User: The target is a MOSC domain-containing protein from Actinomycetes, possibly just one domain of it: MGIPIEIVALVVSRRHAFEGRPQDGPRPDPEPVARTEIELRAELGIVGDRYYAQKIHKNAAVTLIDAASLDEVVRVLDLPEPLDPHLARRNIALRGYPIDELAAHRAADGTRVGGRRFAVDSGAGSVVFQANRPANPCAWMDAVLAPGAMRALRGHGGIRATPLTSGVLRLGPAELTLLD

The starting design is a 66-residue minibinder: SRERERLHREIRILLRETRALFAERAAVEASGLSSAEKKRRVAAIRRRIQVLKEMAEVLQDQSRRA

This is the structural model for those sequences.
Amino acid sequence: MGIPIEIVALVVSRRHAFEGRPQDGPRPDPEPVARTEIELRAELGIVGDRYYAQKIHKNAAVTLIDAASLDEVVRVLDLPEPLDPHLARRNIALRGYPIDELAAHRAADGTRVGGRRFAVDSGAGSVVFQANRPANPCAWMDAVLAPGAMRALRGHGGIRATPLTSGVLRLGPAELTLLD
Amino acid sequence: SRERERLHREIRILLRETRALFAERAAVEASGLSSAEKKRRVAAIRRRIQVLKEMAEVLQDQSRRA
Repeated sequence: MGIPIEIVALVVSRRHAFEGRPQDGPRPDPEPVARTEIELRAELGIVGDRYYAQKIHKNAAVTLIDAASLDEVVRVLDLPEPLDPHLARRNIALRGYPIDELAAHRAADGTRVGGRRFAVDSGAGSVVFQANRPANPCAWMDAVLAPGAMRALRGHGGIRATPLTSGVLRLGPAELTLLD
Repeated sequence: SRERERLHREIRILLRETRALFAERAAVEASGLSSAEKKRRVAAIRRRIQVLKEMAEVLQDQSRRA
């Protein structure tokens, strides 16, 4: 029933790091952004994050990325070392499931297909998400990862999601459950 | 190959230096320096970052073909 995954990075920031010119690098954070756990509130997002309780961002309140997509950037660009999953600044980086497949998309015949519902349980109880549109990579990826990374991440930049339940997610082993 | 290994060493240095320059720019902006001094130092850092980015692009392209 549950698919074994691992949560490898959790990121919370109260500022928008990707402002200004990408070639100048991200804006500094006033405090470290890496977390060992995060608190999610239904329909609001992640406590302490810049998108928390922002109605106009309800469908992008939480972002998730498959860390395997960052491994693929390393391979495609022939980079000399692994990429730190915190650098892409998605809230949740995980391994063990191709998370991009959950996003809303257009089928080959042009029809719109809504995103999937899924749950993640890292030992503190299940948090249910509504997957929404993809989190498309932007030019900031070239700055924070490596030149060429935006193109290498095309279609694999992660997903935007809305938490449908409240709860806590923690780094480490977890289970992902697909919901109908 | 030895050529790919050489290119990787160079790319690693350039990417690490670029990240260090991003951190240096942030430290300058957070400092107690005058606005004029911040502007001058940030401009110099931007120029260096651009040079490193261009060098990294060339080396990455060479590495992929090697």

Where does it sit?

Model: Its two helices lie across three stretches of the target: Arg21 to Pro28, Val76 to Glu81, and Asp142 to Pro147. These mix helix and loop, offering acidic side chains, prolines and exposed backbone. All structures and binding outcomes here are computed, with effects judged from how the modelled interfaces score.

User: What does Ser63Met do to the binder?

Model: It comes out far behind in the prediction. Ser63, near the end of helix 2, hydrogen-bonds to the target's Asp78, whereas the variant has no reliable placement on the target. Methionine is bulkier and lacks the hydroxyl, so it probably suits that acidic neighbor poorly.

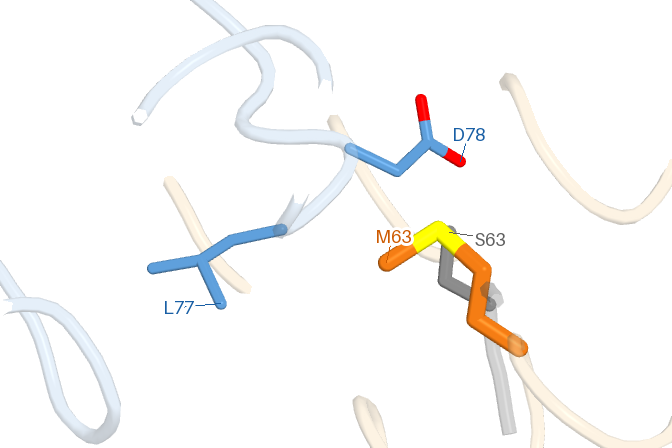
Ser63Met overlaid on the earlier design's pose near target Leu77 and Asp78, with the old side chain gray, the new one orange and target residues blue. The close-ups each come from a single predicted structure, whose polar contacts are dashed; a bond that most other predictions lack is treated as absent in the text.

User: And Met55Arg?

Model: Predicted binding is improved, and this variant becomes the reference, the design that further mutations build on. Neither residue at this helix 2 position keeps up a contact with the target, so the interface doesn't explain the gain.

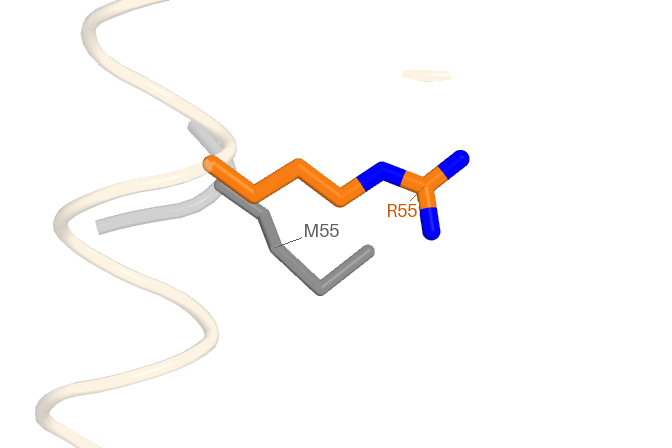
Met55Arg, with no target residue near enough to draw.

User: How does Ile11Leu/Arg12Gln fare?

Model: It underperforms badly in silico. In helix 1, Leu11 rests on the target's Pro80 as isoleucine does. Gln12 still touches target Pro80 and Glu81, but trades arginine's salt bridge to Glu81 for a hydrogen bond and loses the bond to Pro80's backbone. The missing charge is a plausible cause, though the leucine may contribute.

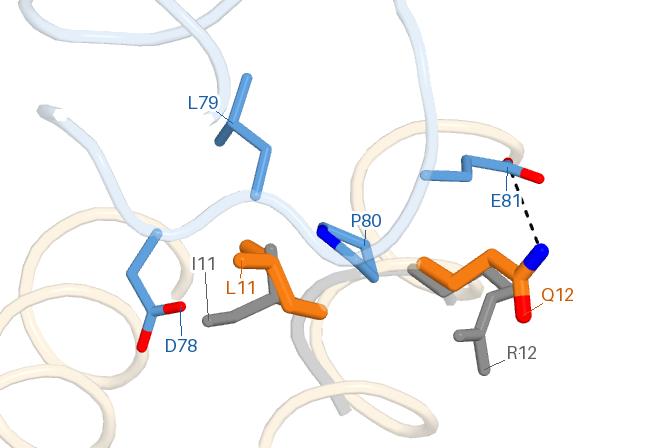
Ile11Leu/Arg12Gln beside target Asp78, Leu79, Pro80 and Glu81.

User: What about Phe22Ala?

Model: That is predicted to be harmful. The phenylalanine ring on helix 1 lies against the target's Asp24, Gly25, Pro26 and Ala143, bridging separate stretches of the site. Alanine holds none of these contacts. Binder Thr18 now meets target Ala143, and binder Ala56 meets Pro147, but these apparently cannot replace the ring's broad surface.

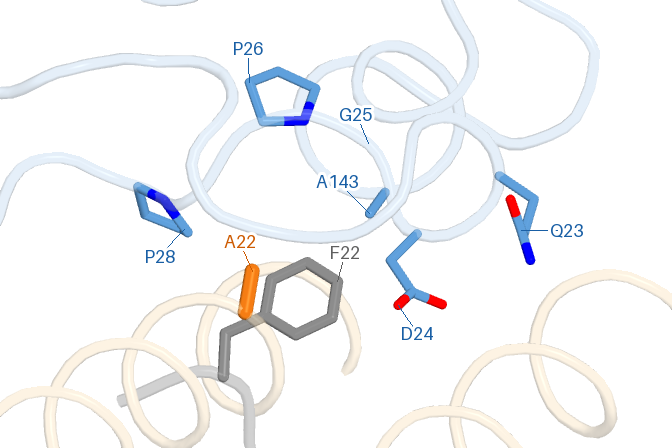
Phe22Ala among target Gln23, Asp24, Gly25, Pro26, Pro28 and Ala143.

User: What happens with Arg19Lys/Arg25Ser?

Model: The variant is far inferior by the score, and its position on the target is uncertain. In the reference's helix 1, Arg19 grazes target Leu87, Val144 and Leu145, while Arg25 leans on target Asp24 and hydrogen-bonds to its backbone. Serine is probably too short to do that, but either mutation could be responsible.

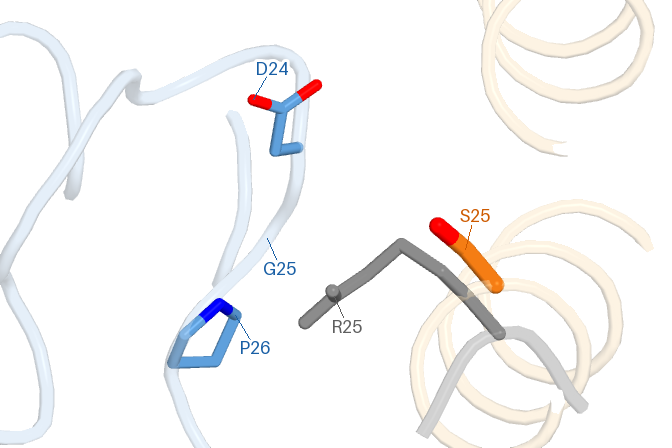
Arg25Ser near target Asp24, Gly25 and Pro26.

User: And Val51Ala/Arg64Lys?

Model: This pair comes out ahead in the prediction and is the new reference. Both sit in helix 2. Position 51 has no lasting target contact either way, and Lys64 lies against the target's Leu77 as arginine does, presumably through its hydrocarbon stem. The contacts reveal neither the reason nor which mutation matters.

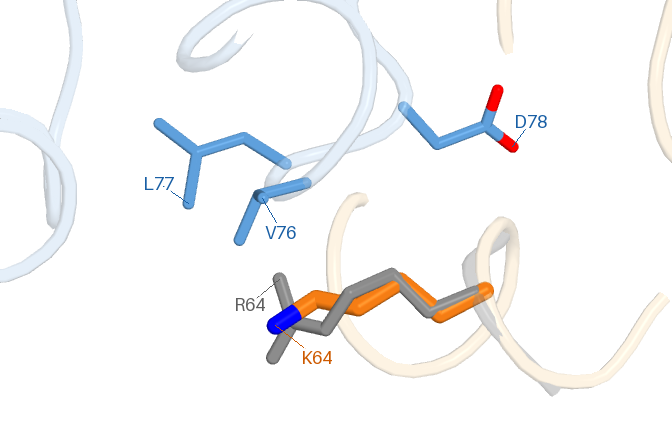
Arg64Lys beside target Val76, Leu77 and Asp78.

User: What does Lys53Met do?

Model: Predicted binding is essentially unchanged, so the reference stays. Lys53 in helix 2 only brushes the target's Pro147. Methionine settles against both Ala143 and Pro147, a reasonable nonpolar match, and binder Gln60 picks up target Leu79. Added contact does not guarantee a better prediction.

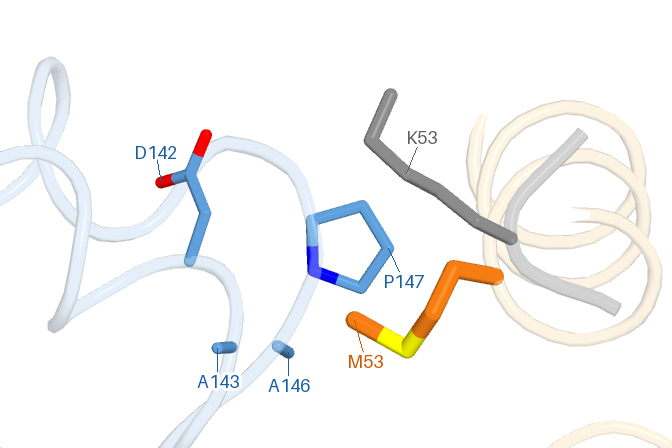
Lys53Met with target Asp142, Ala143, Ala146 and Pro147.

User: How about Leu15His/Arg16Asn?

Model: It underperforms the reference in silico. On helix 1, Leu15 covers the target's Ala146, which histidine hardly reaches. Arg16 forms a salt bridge with target Glu81, while the shorter, neutral asparagine holds no contact. Binder Arg19 also loses its hydrogen bond to the backbone of target Leu145, although Gln60 gains contact with target Leu79. Lost nonpolar packing and lost charge could both contribute.

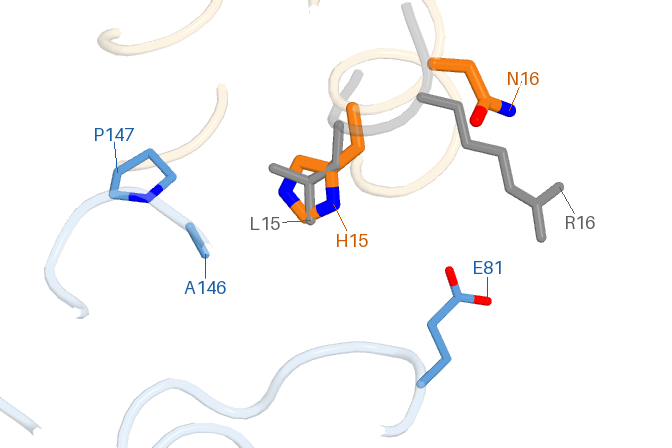
Leu15His/Arg16Asn near target Glu81, Ala146 and Pro147.

User: What if the mutations are Ile49Val/Lys53Met?

Model: Together they are predicted to be helpful, and both are carried forward. In helix 2, Val49 nestles against the target's Gln23, which isoleucine only skims, and Met53 lies on target Asp142 and Ala143. Binder Arg46 also reaches Gln23, while Arg25 exchanges packing on target Asp24 for hydrogen bonds to the Gly25 and Pro26 backbone. Since Lys53Met alone is neutral, valine seems to make the difference, by itself or with methionine, perhaps by letting the helix sit closer.

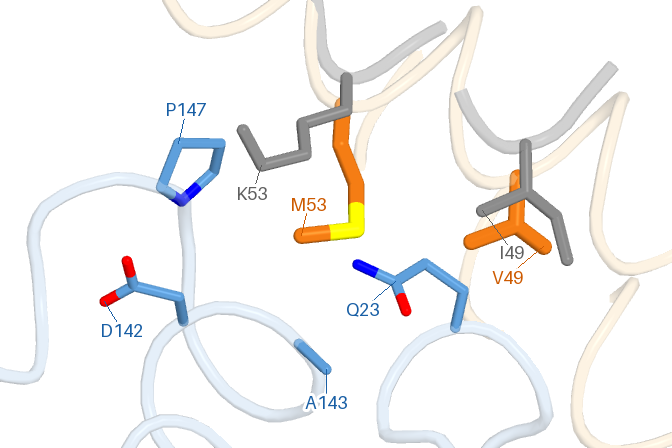
Ile49Val/Lys53Met with target Gln23, Asp142, Ala143 and Pro147.

User: And Arg12Ile/Arg16His?

Model: Predicted binding is sharply reduced. Both arginines form salt bridges with the target's Glu81. Ile12 keeps only the packing on target Pro80, and His16 offers Glu81 just a hydrogen bond. Binder Arg25 also loses its bonds to target Gly25 and Pro26. Every variant replacing Arg12 or Arg16 falls behind, suggesting that Glu81 favors positive partners, though neither position is changed alone.

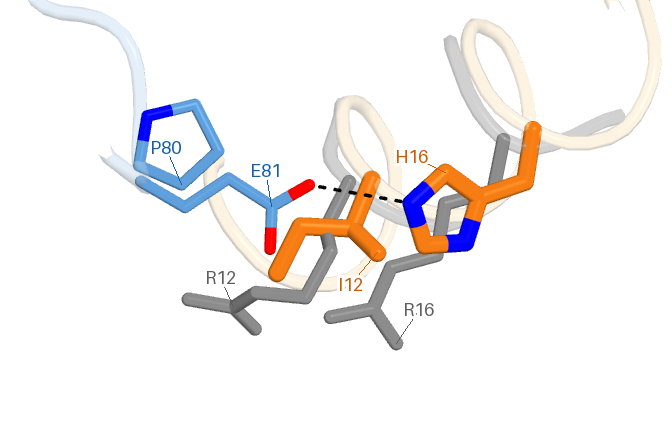
Arg12Ile/Arg16His beside target Pro80 and Glu81.

User: How does Gln50Ile do?

Model: It is superior by the score and takes over as the reference. Gln50 in helix 2 makes only glancing contact with the target's Gln23, whereas isoleucine sits against it. Glutamine has a polar tip but a hydrocarbon stem, which a branched nonpolar side chain can plausibly cover. The gain comes even though binder Met53 loses contact with target Ala143.

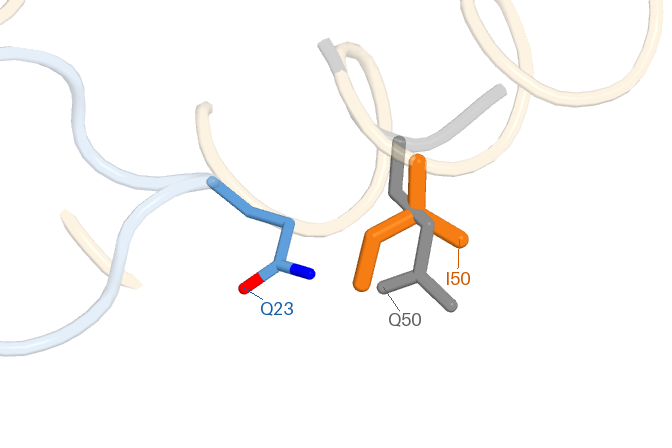
Gln50Ile next to target Gln23.

User: What about Val42Phe/Glu57Lys?

Model: The pair is predicted to be harmless, but no better, and is not kept. In helix 2, Val42 grazes the target's Asp24, while phenylalanine finds no steady partner. Lys57 rests on target Pro147 as glutamate does. Elsewhere, binder Glu29 gains a salt bridge with target Arg27, and binder Arg25 and Met53 regain target Asp24 and Ala143, respectively, without a net benefit.

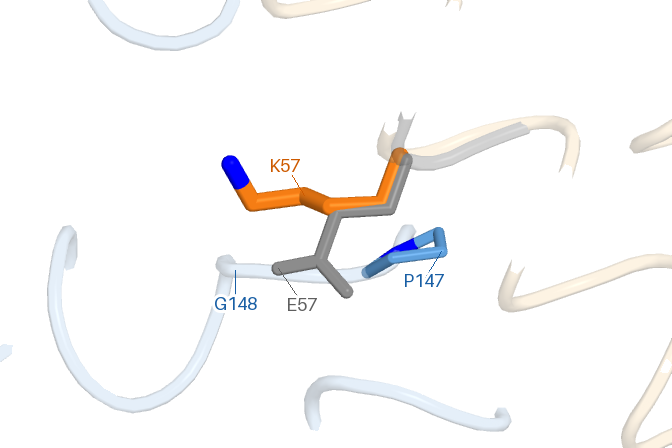
Glu57Lys near target Pro147 and Gly148.

User: And Ile13Leu/Glu57Lys?

Model: It comes out level in the prediction, leaving the reference in place. Position 13 in helix 1 stays clear of the target with either of these similar side chains, and Lys57 again keeps the contact with target Pro147.

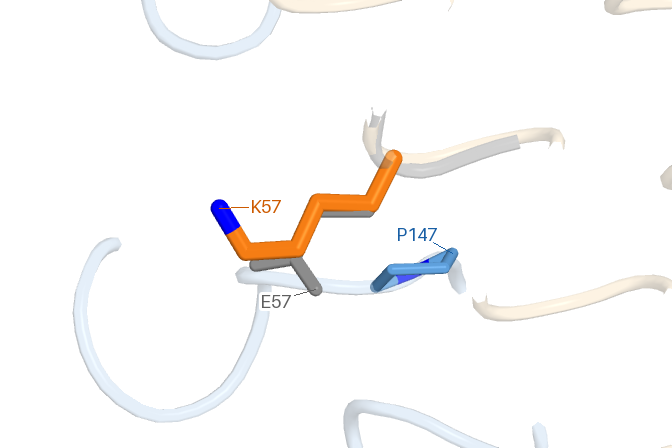
Glu57Lys beside target Pro147.

User: What does Glu57Lys do alone?

Model: Predicted binding is again about the same, so Glu57 stays. Both residues touch the target's Pro147 despite their opposite charges, which suggests that the contact relies on the hydrocarbon portion they share.

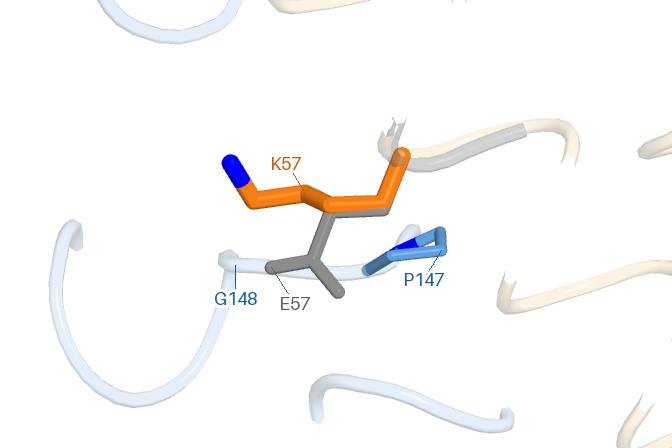
Glu57Lys with target Pro147 and Gly148.

User: And Val42Phe alone?

Model: It matches the reference in silico and is set aside. The faint contact with target Asp24 disappears, and binder Arg25, Glu29 and Met53 gain the same contacts as in Val42Phe/Glu57Lys. Those shifts therefore follow the phenylalanine, although the ring itself has no stable hold on the target.

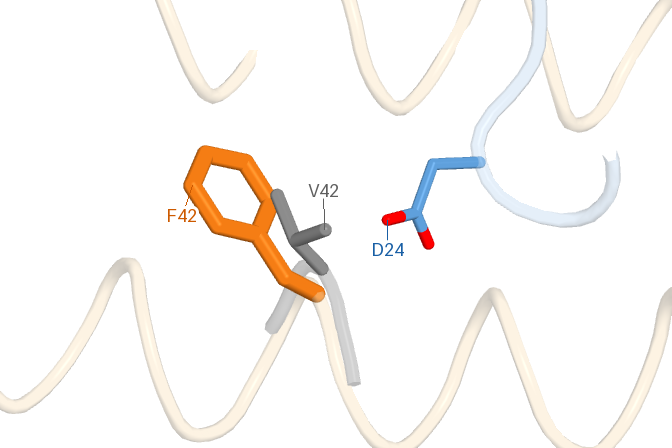
Val42Phe near target Asp24.

User: How does Val42Gln fare?

Model: It is neither superior nor inferior by the score, and Val42 remains. Glutamine also drops the light contact with target Asp24, while binder Arg25 moves against that residue. With branched, aromatic and polar side chains performing alike, position 42 appears peripheral.

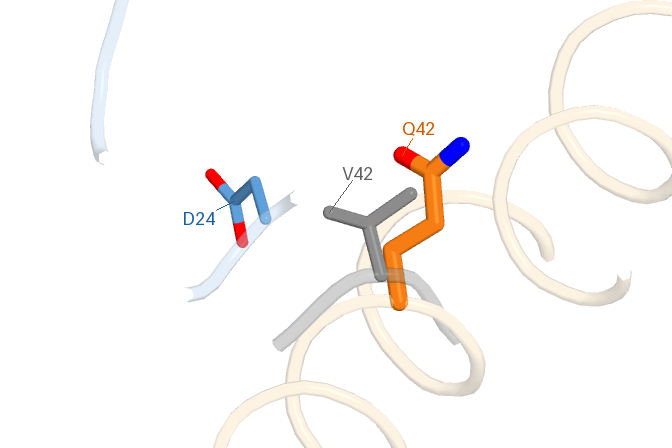
Val42Gln near target Asp24.

User: Which design is best overall?

Model: The one carrying Ile49Val/Gln50Ile/Val51Ala/Lys53Met/Met55Arg/Arg64Lys, all in helix 2. It comes out far ahead of the start in the prediction, with a confidently modelled interface.

Its sequence is: SRERERLHREIRILLRETRALFAERAAVEASGLSSAEKKRRVAAIRRRVIALMERAEVLQDQSKRA

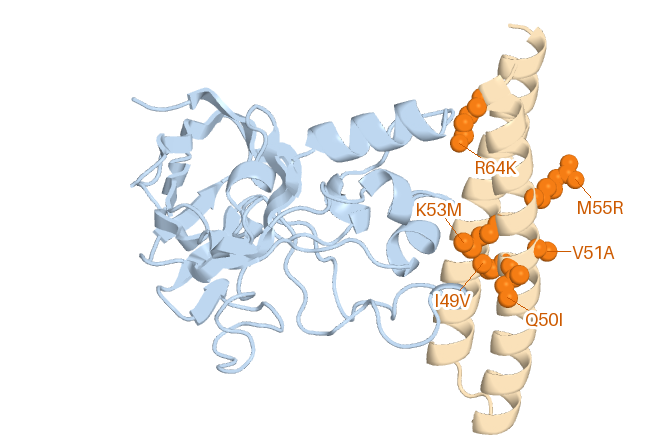
The final complex, with the target pale blue, the binder pale orange and side chains that differ from the start as orange spheres.

User: So what does this target want from a binder?

Model: The predictions favor positive and polar partners for its acidic loop: binder Arg12 and Arg16 at target Glu81, and a small hydrogen-bonding Ser63 at target Asp78. Binder Arg4 and His8 also engage Asp78, and Arg46 pairs with target Asp24, though these are never varied.

They also favor a broad ring at binder position 22, spanning target Asp24 to Pro26 and Ala143, and branched nonpolar residues at 49 and 50 against target Gln23. More tentatively, since they change only in pairs, binder Ile11 on target Pro80, Leu15 on target Ala146, and the long Arg19 and Arg25 are worth keeping. Binder positions 13, 42 and 57 tolerate the substitutions tried, and the gains involving 51, 55 and 64 remain unexplained.

The changes to avoid, by these predictions, are removing the positive charges facing Glu81, shrinking Phe22 to alanine, and putting a bulky nonpolar residue in place of Ser63.